Side-chain replacements in a minibinder against a Thiolapillus DUF3106 protein

Target sequence: MKCLNLTLPVLLILTLCNQPLWAEESIAWDSLKPQQQKLLWSIKDRWESFSPEKQRLLSTGAKRWQNMTPEQRARAKKNLARWKRMTPEQRNKLKQQLKKFKSLPPEKRQLLRERKEWFQNLPPKRKQELRKRWNQMTPAEKRRFLKKQSQHQSKRTP

Starting binder sequence: MDEEAIEAMEEGFEFFEVFEEEYEEDKKSGASKKGKKPIKELMKIAMEFIMSAQQKINFLNFLLFL

Structure prediction before any mutation:
């Protein structure tokens, strides 16, 4: 009789430790703020069928829209209009570029962080000079540089 | 929210994939039946993050070439 009682507490502890820890926590529709619900109302009926990750992305996006400046919202409108004018091939090309970015190896991510830090620590006049130089380039010139960068990127690692 | 630009770019790509899926689904199901602007607003969010992220990466790669 005593042996059975000693084993049950150990099993309960192990069961509690096996619970998934925050990795797949869903978001209840009613926990969204009113402004998020307003943006997402057309998918309310499907909300519970979405994965927790999809729920998180949709809710975060809706919150970010509420916090956008008028300038950011104006750019978003122009960018959507540009997307609508894209051919299927242009959309697929954009999606492929985004997939490459999402799948960047850790070393390339670190390289971009280091360049961001380097740029941020430049004197203000030098920052302005580099921004001006980039902005004065035509789209064709920018594409040419980007093509060269894909060929030479490993040679320039500090 | 104002963290690493690279992490913001990754999140923007994730938004794009999810919001585009819902945008295309909404078009298939007759997008006009519910006032339908909410899906367009979500797509605007994704497009803002994606285009901003692409511009930032392109600029950082330009700096590398220097």
């Amino acid at each position: 009789m005593k042996c059975l009682n000693l084993t049950l507490p150990v099993l309960l502890i192990l069961t509690l430790c096996n619970q998934p820890l925050w990795a797949e926590e869903s978001i209840a529709w009613d926990s969204l703020k009113p402004q998020q619900q307003k943006l997402l109302w057309s998918i309310k009926d499907r909300w519970e069928s979405f994965s927790p990750e999809k729920q998180r992305l949709l809710s975060t996006g809706a919150k970010r829209w509420q916090n956008m400046t008028p300038e950011q919202r104006a750019r978003a409108k122009k960018n959507l209009a540009r997307w609508k004018r894209m051919t299927p091939e242009q959309r697929n090309k954009l999606k492929q570029q985004l997939k490459k970015f999402k799948s960047l190896p850790p070393e390339k991510r670190q390289l971009l962080r280091e360049r961001k830090e380097w740029f941020q620590n430049l004197p203000p006049k030098r920052k302005q000079e580099l921004r001006k130089r980039w902005n004065q380039m035509t789209p064709a010139e920018k594409r040419r540089f980007l093509k060269k960068q894909s060929q030479h990127q490993s040679k320039r690692t500090p | 929210m104002d963290e690493e630009a690279i992490e913001a770019m990754e999140e923007g790509f994730e938004f794009f994939e999810v919001f585009e899926e819902e945008y295309e689904e909404d078009k298939k199901s007759g997008a006009s039946k519910k006032g339908k602007k909410p899906i367009k607003e979500l797509m605007k969010i994704a497009m803002e993050f994606i285009m901003s992220a692409q511009q930032k990466i392109n600029f950082l790669n330009f700096l590398l070439f220097l």

The target is a DUF3106 domain-containing protein from Thiolapillus, possibly a single domain of it. The site is long and mostly helical, with hydrophobic patches set among many lysines and arginines. The 66-residue binder meets it with a glutamate-rich first helix and a second helix that ends in a run of phenylalanines and leucines. All structures and outcomes here are computed predictions, with no measured affinities behind them. Each step modifies the best design so far, called the parent, and is compared with it.

Step 1 makes three replacements: Glu10 to Trp, Glu14 to Tyr and Met51 to Gln. In the first helix, Glu10 forms a salt bridge with target Arg109, and Glu14 lies by target Glu53 and Leu57. In the second, Met51 touches target Asn79 and Arg82. The variant scores below the parent. It has no reliable modelled pose, so the cause stays open.

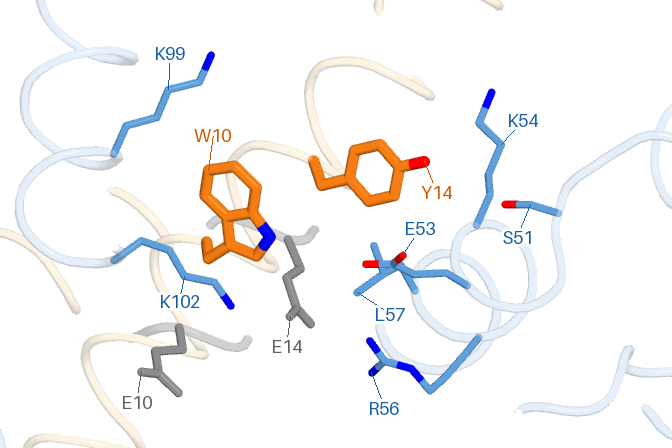
Glu14 to Tyr and Glu10 to Trp, with old side chains in gray, new ones in orange, and target residues including Glu53, Leu57 and Lys102 in blue. Each close-up shows one of several predicted models, with close polar atoms joined by dashes; the text follows the consensus of the predictions, so the two can differ.

Step 2 changes Phe65 to Ile near the binder's C-terminus, where the ring rests against target Phe145 and Gln149. The replacement is predicted to be harmless, and the parent stays. Ile keeps both partners and adds target Leu146, while binder Asn61 loses a backbone hydrogen bond to Gln149. The ring appears dispensable.

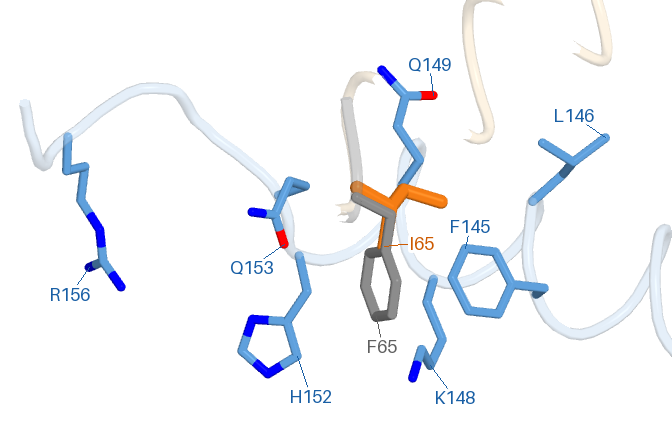
Phe65 to Ile beside target Phe145, Leu146 and Gln149.

Step 3 tries Asn58 to Ile, at a second-helix position touching target Trp134 and Leu146. It scores about level with the parent and is not kept. Ile also reaches target Lys142, but lost hydrogen bonds from binder Gln54 and Asn61 may offset the extra packing.

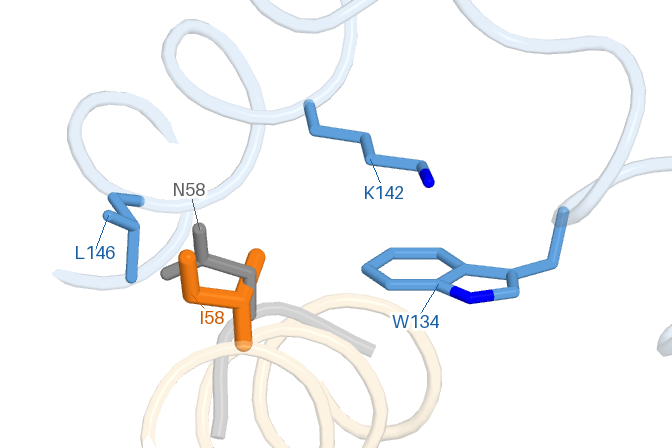
Asn58 to Ile with target Trp134, Lys142 and Leu146.

Step 4 combines Val18 to Asp, Met51 to Gln and Leu63 to Phe. Val18 sits against target Lys54, Leu57 and Leu58, Met51 against target Asn79 and Arg82, and Leu63 against target Trp118 and Phe119. Together they are predicted to weaken binding. No dependable pose emerges. A carboxylate beside leucines could be costly, and Gln51 recurs from step 1, but neither is tested alone.

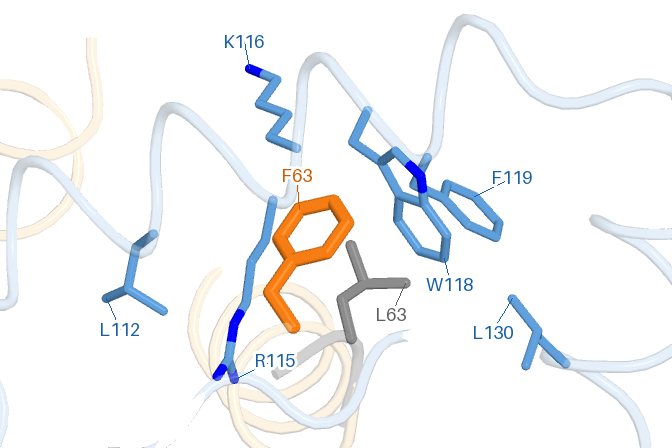
Leu63 to Phe near target Trp118 and Phe119.

Step 5 brings Glu21 to Trp, Phe62 to Val and Leu64 to Tyr. Glu21 pairs with target Lys54, Phe62 touches target Arg133, Trp134 and Met137, and Leu64 meets target Leu111 and Arg115. The set is predicted to be harmful. The complex is too uncertain to show whether the lost charge or the reshaped side chains matter more.

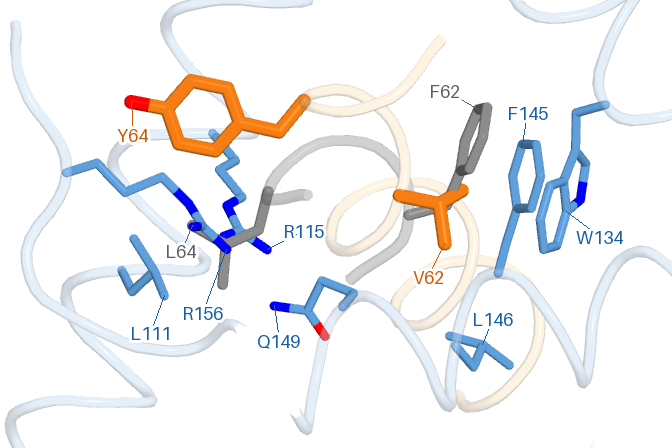
Phe62 to Val and Leu64 to Tyr with target Leu111, Arg115 and Trp134.

Step 6 changes Gly35 to Ala early in the second helix, where glycine has no lasting contact with the target. This scores far above the parent and takes its place. Ala35 lies against target Trp41 and makes a backbone hydrogen bond to target Ser42. Distant contacts shift too: binder Asp2 gains a salt bridge to target Arg113, while binder Glu10 loses its own to Arg109. Alanine favors helices much more than glycine, so it probably steadies this segment as well as adding packing.

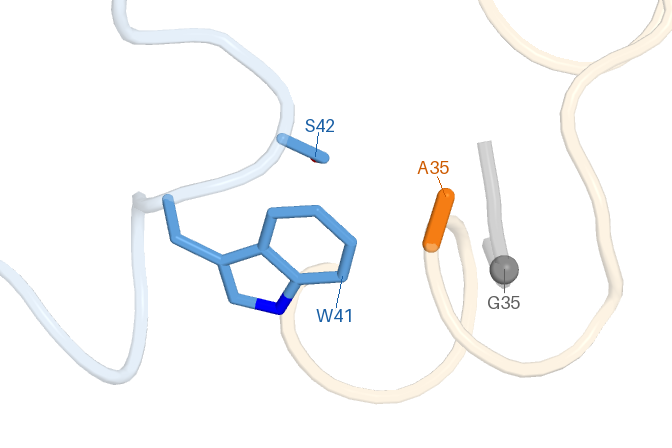
Gly35 to Ala beside target Trp41 and Ser42.

Step 7 takes Ile45 to Ser, midway along the second helix, where Ile touches target Trp65 and Met68. The replacement is predicted to strengthen binding and is carried forward. Ser keeps only Trp65, and the hydrogen bond from binder Ala35 disappears, so the contacts do not explain the gain. The branched Ile may simply fit awkwardly.

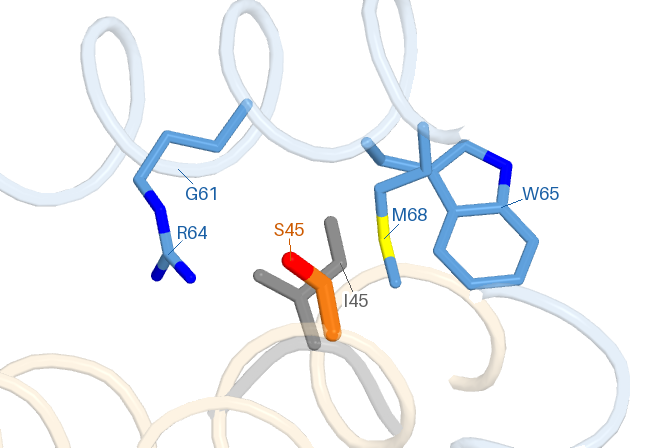
Ile45 to Ser with target Trp65 and Met68.

In step 8 the replacement is Glu41 to Trp, one turn earlier, where Glu also touches target Trp65. It scores below the parent. The indole adds target Leu39, but binder Val18, Pro38 and Met43 lose packing, suggesting that its bulk disturbs the wider fit.

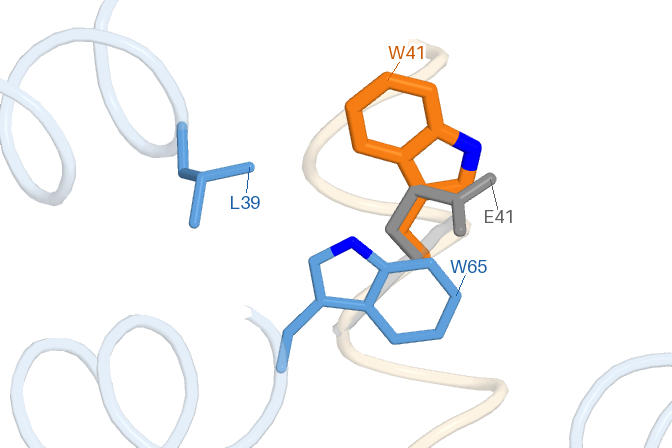
Glu41 to Trp near target Leu39 and Trp65.

Step 9 shortens binder Ile39 to Val. This second-helix Ile only grazes target Leu39, Leu40, Ser42 and Ile43. The change is predicted to weaken binding. Val no longer reaches Leu40, and binder Val18 leaves target Leu57. Even light contact here seems to depend on side-chain reach.

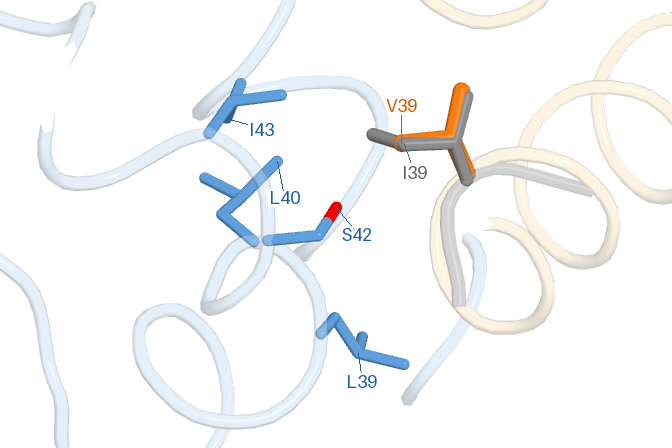
Binder Ile39 to Val among target Leu39, Leu40, Ser42 and Ile43.

Step 10 groups Glu3 to Tyr, Glu22 to Gln and Ile50 to Glu. Glu3 forms salt bridges with target Arg109 and Arg113, Glu22 does so with target Arg46 and Lys54, and Ile50 brushes target Leu94. The variant scores far below the parent. Tyr3 and Glu50 find no stable partner, while Gln22 touches target Ile43 and hydrogen-bonds to Lys54. Lost charge pairing on this basic surface is a plausible cause, though the three effects cannot be separated.

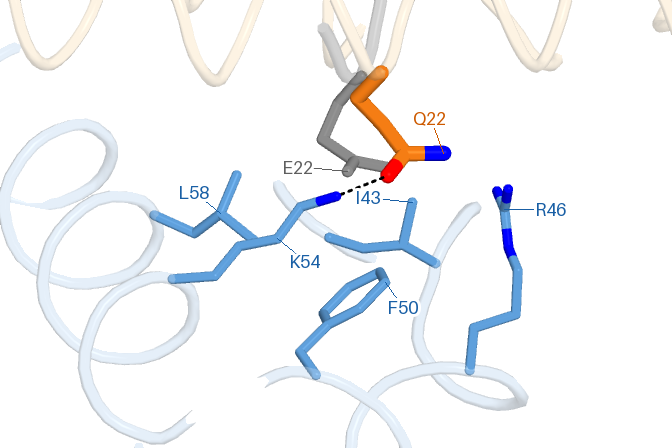
Glu22 to Gln with target Ile43, Arg46 and Lys54.

Step 11 changes binder Ile39 to Asn, again at the light contact with target Leu39, Leu40, Ser42 and Ile43. This is predicted to be very harmful. Asn loses Leu40 and Ile43, and contacts elsewhere rearrange. Taken with Val, the result suggests that both reach and nonpolar character count here.

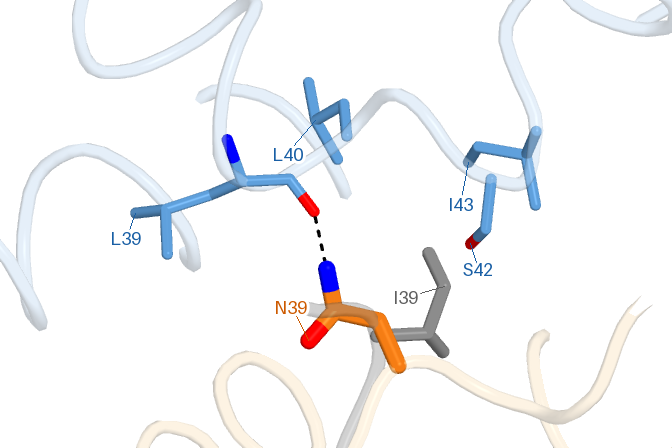
Binder Ile39 to Asn among target Leu39, Leu40, Ser42 and Ile43.

Step 12 makes three second-helix replacements: Leu42 to Phe, Gln55 to Met and Phe65 to Leu. Leu42 touches target Leu39, Ala62 and Trp65, Gln55 has no regular partner, and Phe65 meets target Phe145 and Gln149. Binding is predicted to weaken greatly. Phe42 adds target Leu40, Leu65 adds a backbone hydrogen bond to target Arg156, and Met55 stays unengaged, while binder Asp2, Glu22 and Pro38 lose packing. Crowding by Phe42 is one possibility, untested on its own.

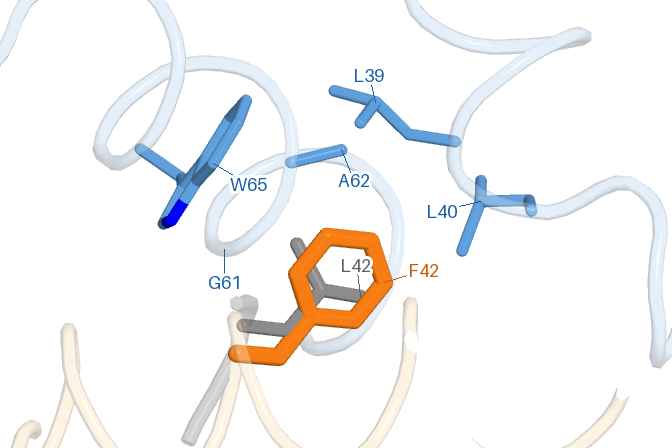
Leu42 to Phe with target Leu39, Leu40, Ala62 and Trp65.

Step 13 changes Phe49 to Met, where the ring extends from the second helix onto target Arg64. Predicted to be helpful, the replacement enters the parent. Met keeps Arg64 and gains no partner. A flexible chain may settle against the arginine more easily than a rigid ring, though the contacts do not show this.

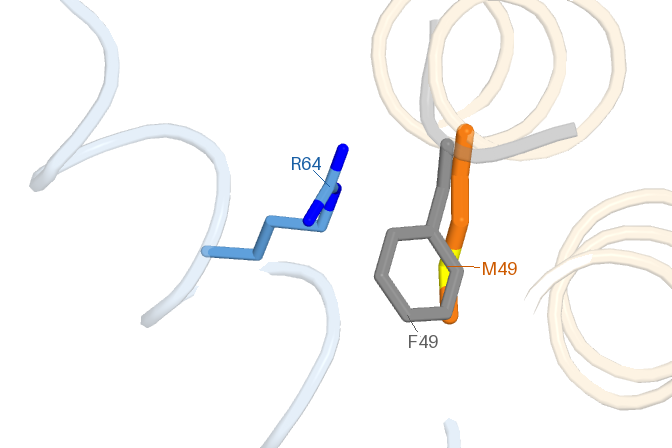
Phe49 to Met beside target Arg64.

Step 14 combines Phe15 to Gln, Asp26 to Leu and Asn61 to Glu. In the first helix, Phe15 touches target Leu57 and Thr60, and Asp26 makes polar links to target Ser42 and Arg46. Asn61 has a backbone hydrogen bond to target Gln149. The set scores above the parent, and all three are kept. Gln15 retains Leu57, and Leu26 lies against target Ser42 and Ile43. Glu61 keeps the backbone bond, touches target Phe101 and Leu146, and forms a salt bridge with target Lys100. That bridge and the Leu26 packing could both contribute, but neither is isolated.

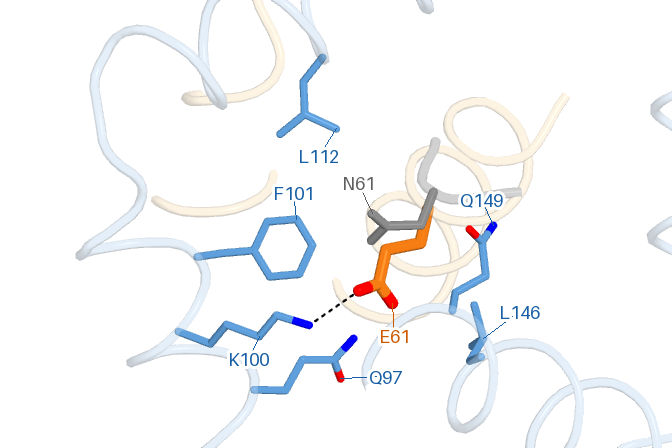
Asn61 to Glu with target Lys100, Phe101, Leu146 and Gln149.

Step 15 tries Asp2 to Glu, Phe13 to Gln and Leu66 to Met. Asp2 now pairs with target Lys116, Phe13 sits among target Trp83, Leu94, Lys95 and Leu98, and the terminal Leu66 contacts target Arg115 and Leu130. The combination is predicted to be harmful. Glu2 switches to target Arg113, Met66 trades Arg115 for target Arg133, and Gln13 merely skims Leu98. Vacating that hydrophobic patch is a likely cost, though the other replacements may share in it.

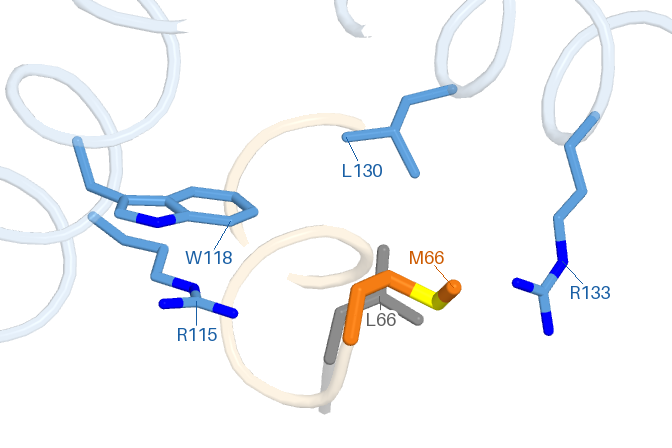
Leu66 to Met near target Arg115, Leu130 and Arg133.

Step 16 takes Met51 to Phe, facing target Asn79, Arg82, Trp83 and Leu94. Predicted binding is about unchanged, so Met stays. Phe keeps these partners and adds target Met86. There appears to be room for a ring, with little to gain from it.

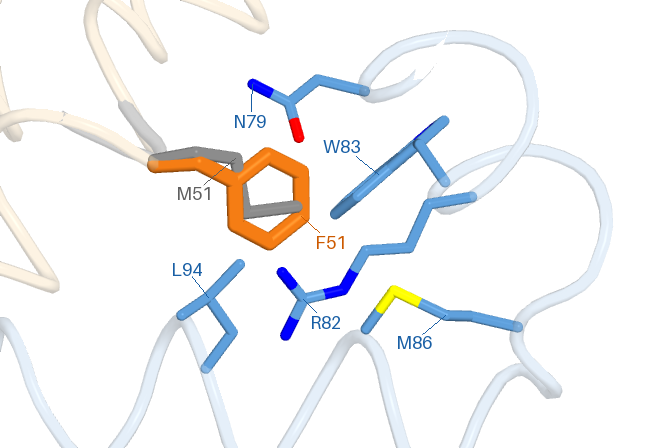
Met51 to Phe with target Trp83, Met86 and Leu94.

Step 17 changes Phe59 to Tyr, late in the second helix, where Phe meets target Phe119, Arg131 and Trp134. The variant roughly ties with the parent, which remains. Tyr holds Phe119 and exchanges the others for target Lys116. Its binder neighbors both gain and lose packing, and the effects may cancel.

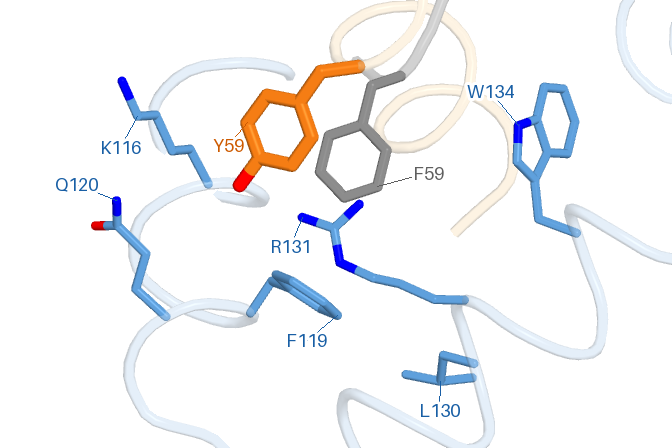
Phe59 to Tyr among target Lys116, Phe119, Arg131 and Trp134.

Step 18 joins Ser45 to Met, Met49 to Arg and Glu61 to Trp. Ser45 touches target Trp65, Met49 touches target Arg64, and Glu61 engages target Lys100, Phe101, Leu146 and Gln149. The set is predicted to be neutral and is not adopted. Met45 adds target Gly61, Arg64 and Met68, Arg49 brings a like charge near Arg64, and Trp61 rests on target Phe101 and Leu104 without the salt bridge. Added packing may balance poorer electrostatics.

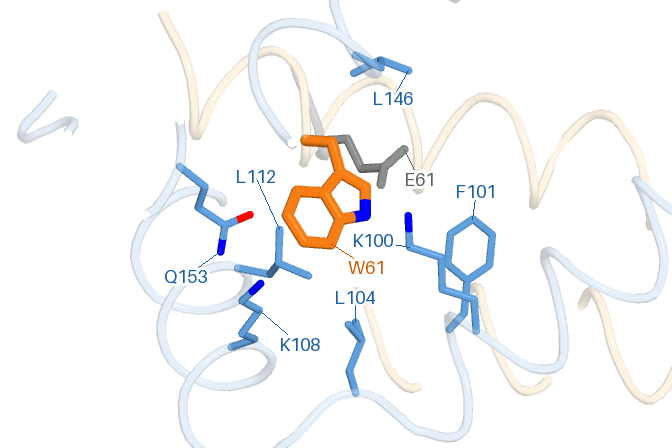
Glu61 to Trp with target Lys100, Phe101 and Leu104.

The best design overall comes from step 14. It carries Phe15 to Gln, Asp26 to Leu, Gly35 to Ala, Ile45 to Ser, Phe49 to Met and Asn61 to Glu, scores far above the start, and has a confidently predicted interface.

Final binder sequence: MDEEAIEAMEEGFEQFEVFEEEYEELKKSGASKKAKKPIKELMKSAMEMIMSAQQKINFLEFLLFL

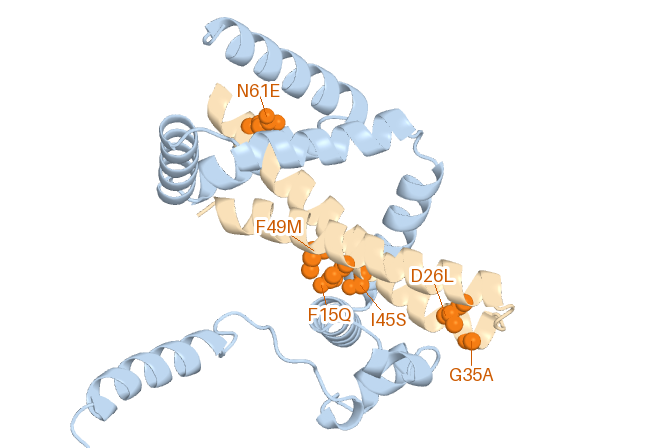
The whole final complex, with the target in pale blue, the binder in pale orange, and side chains that differ from the start as orange spheres.

The predictions favor a binder that covers this target's hydrophobic patches and offers acids to the basic residues around them. Single replacements give the clearest preferences: Ala over Gly at binder position 35 by target Trp41, Ile over Val or Asn at 39 by target Ile43, Ser over Ile at 45 by target Trp65, and Met over Phe at 49 by target Arg64. Grouped replacements, less conclusively, support binder Phe13, Leu26 and Leu42 for packing, Glu22 opposite target Arg46 and Lys54, and Glu61 opposite target Lys100. Binder positions 51, 58, 59 and 65 each tolerate a hydrophobic or aromatic alternative without clear benefit. The predictions disfavor a shorter or polar side chain at 39, Trp at 41, and combinations that strip salt-bridging glutamates from the first helix. Extra bulk that merely touches more of the target is not enough to improve predicted binding.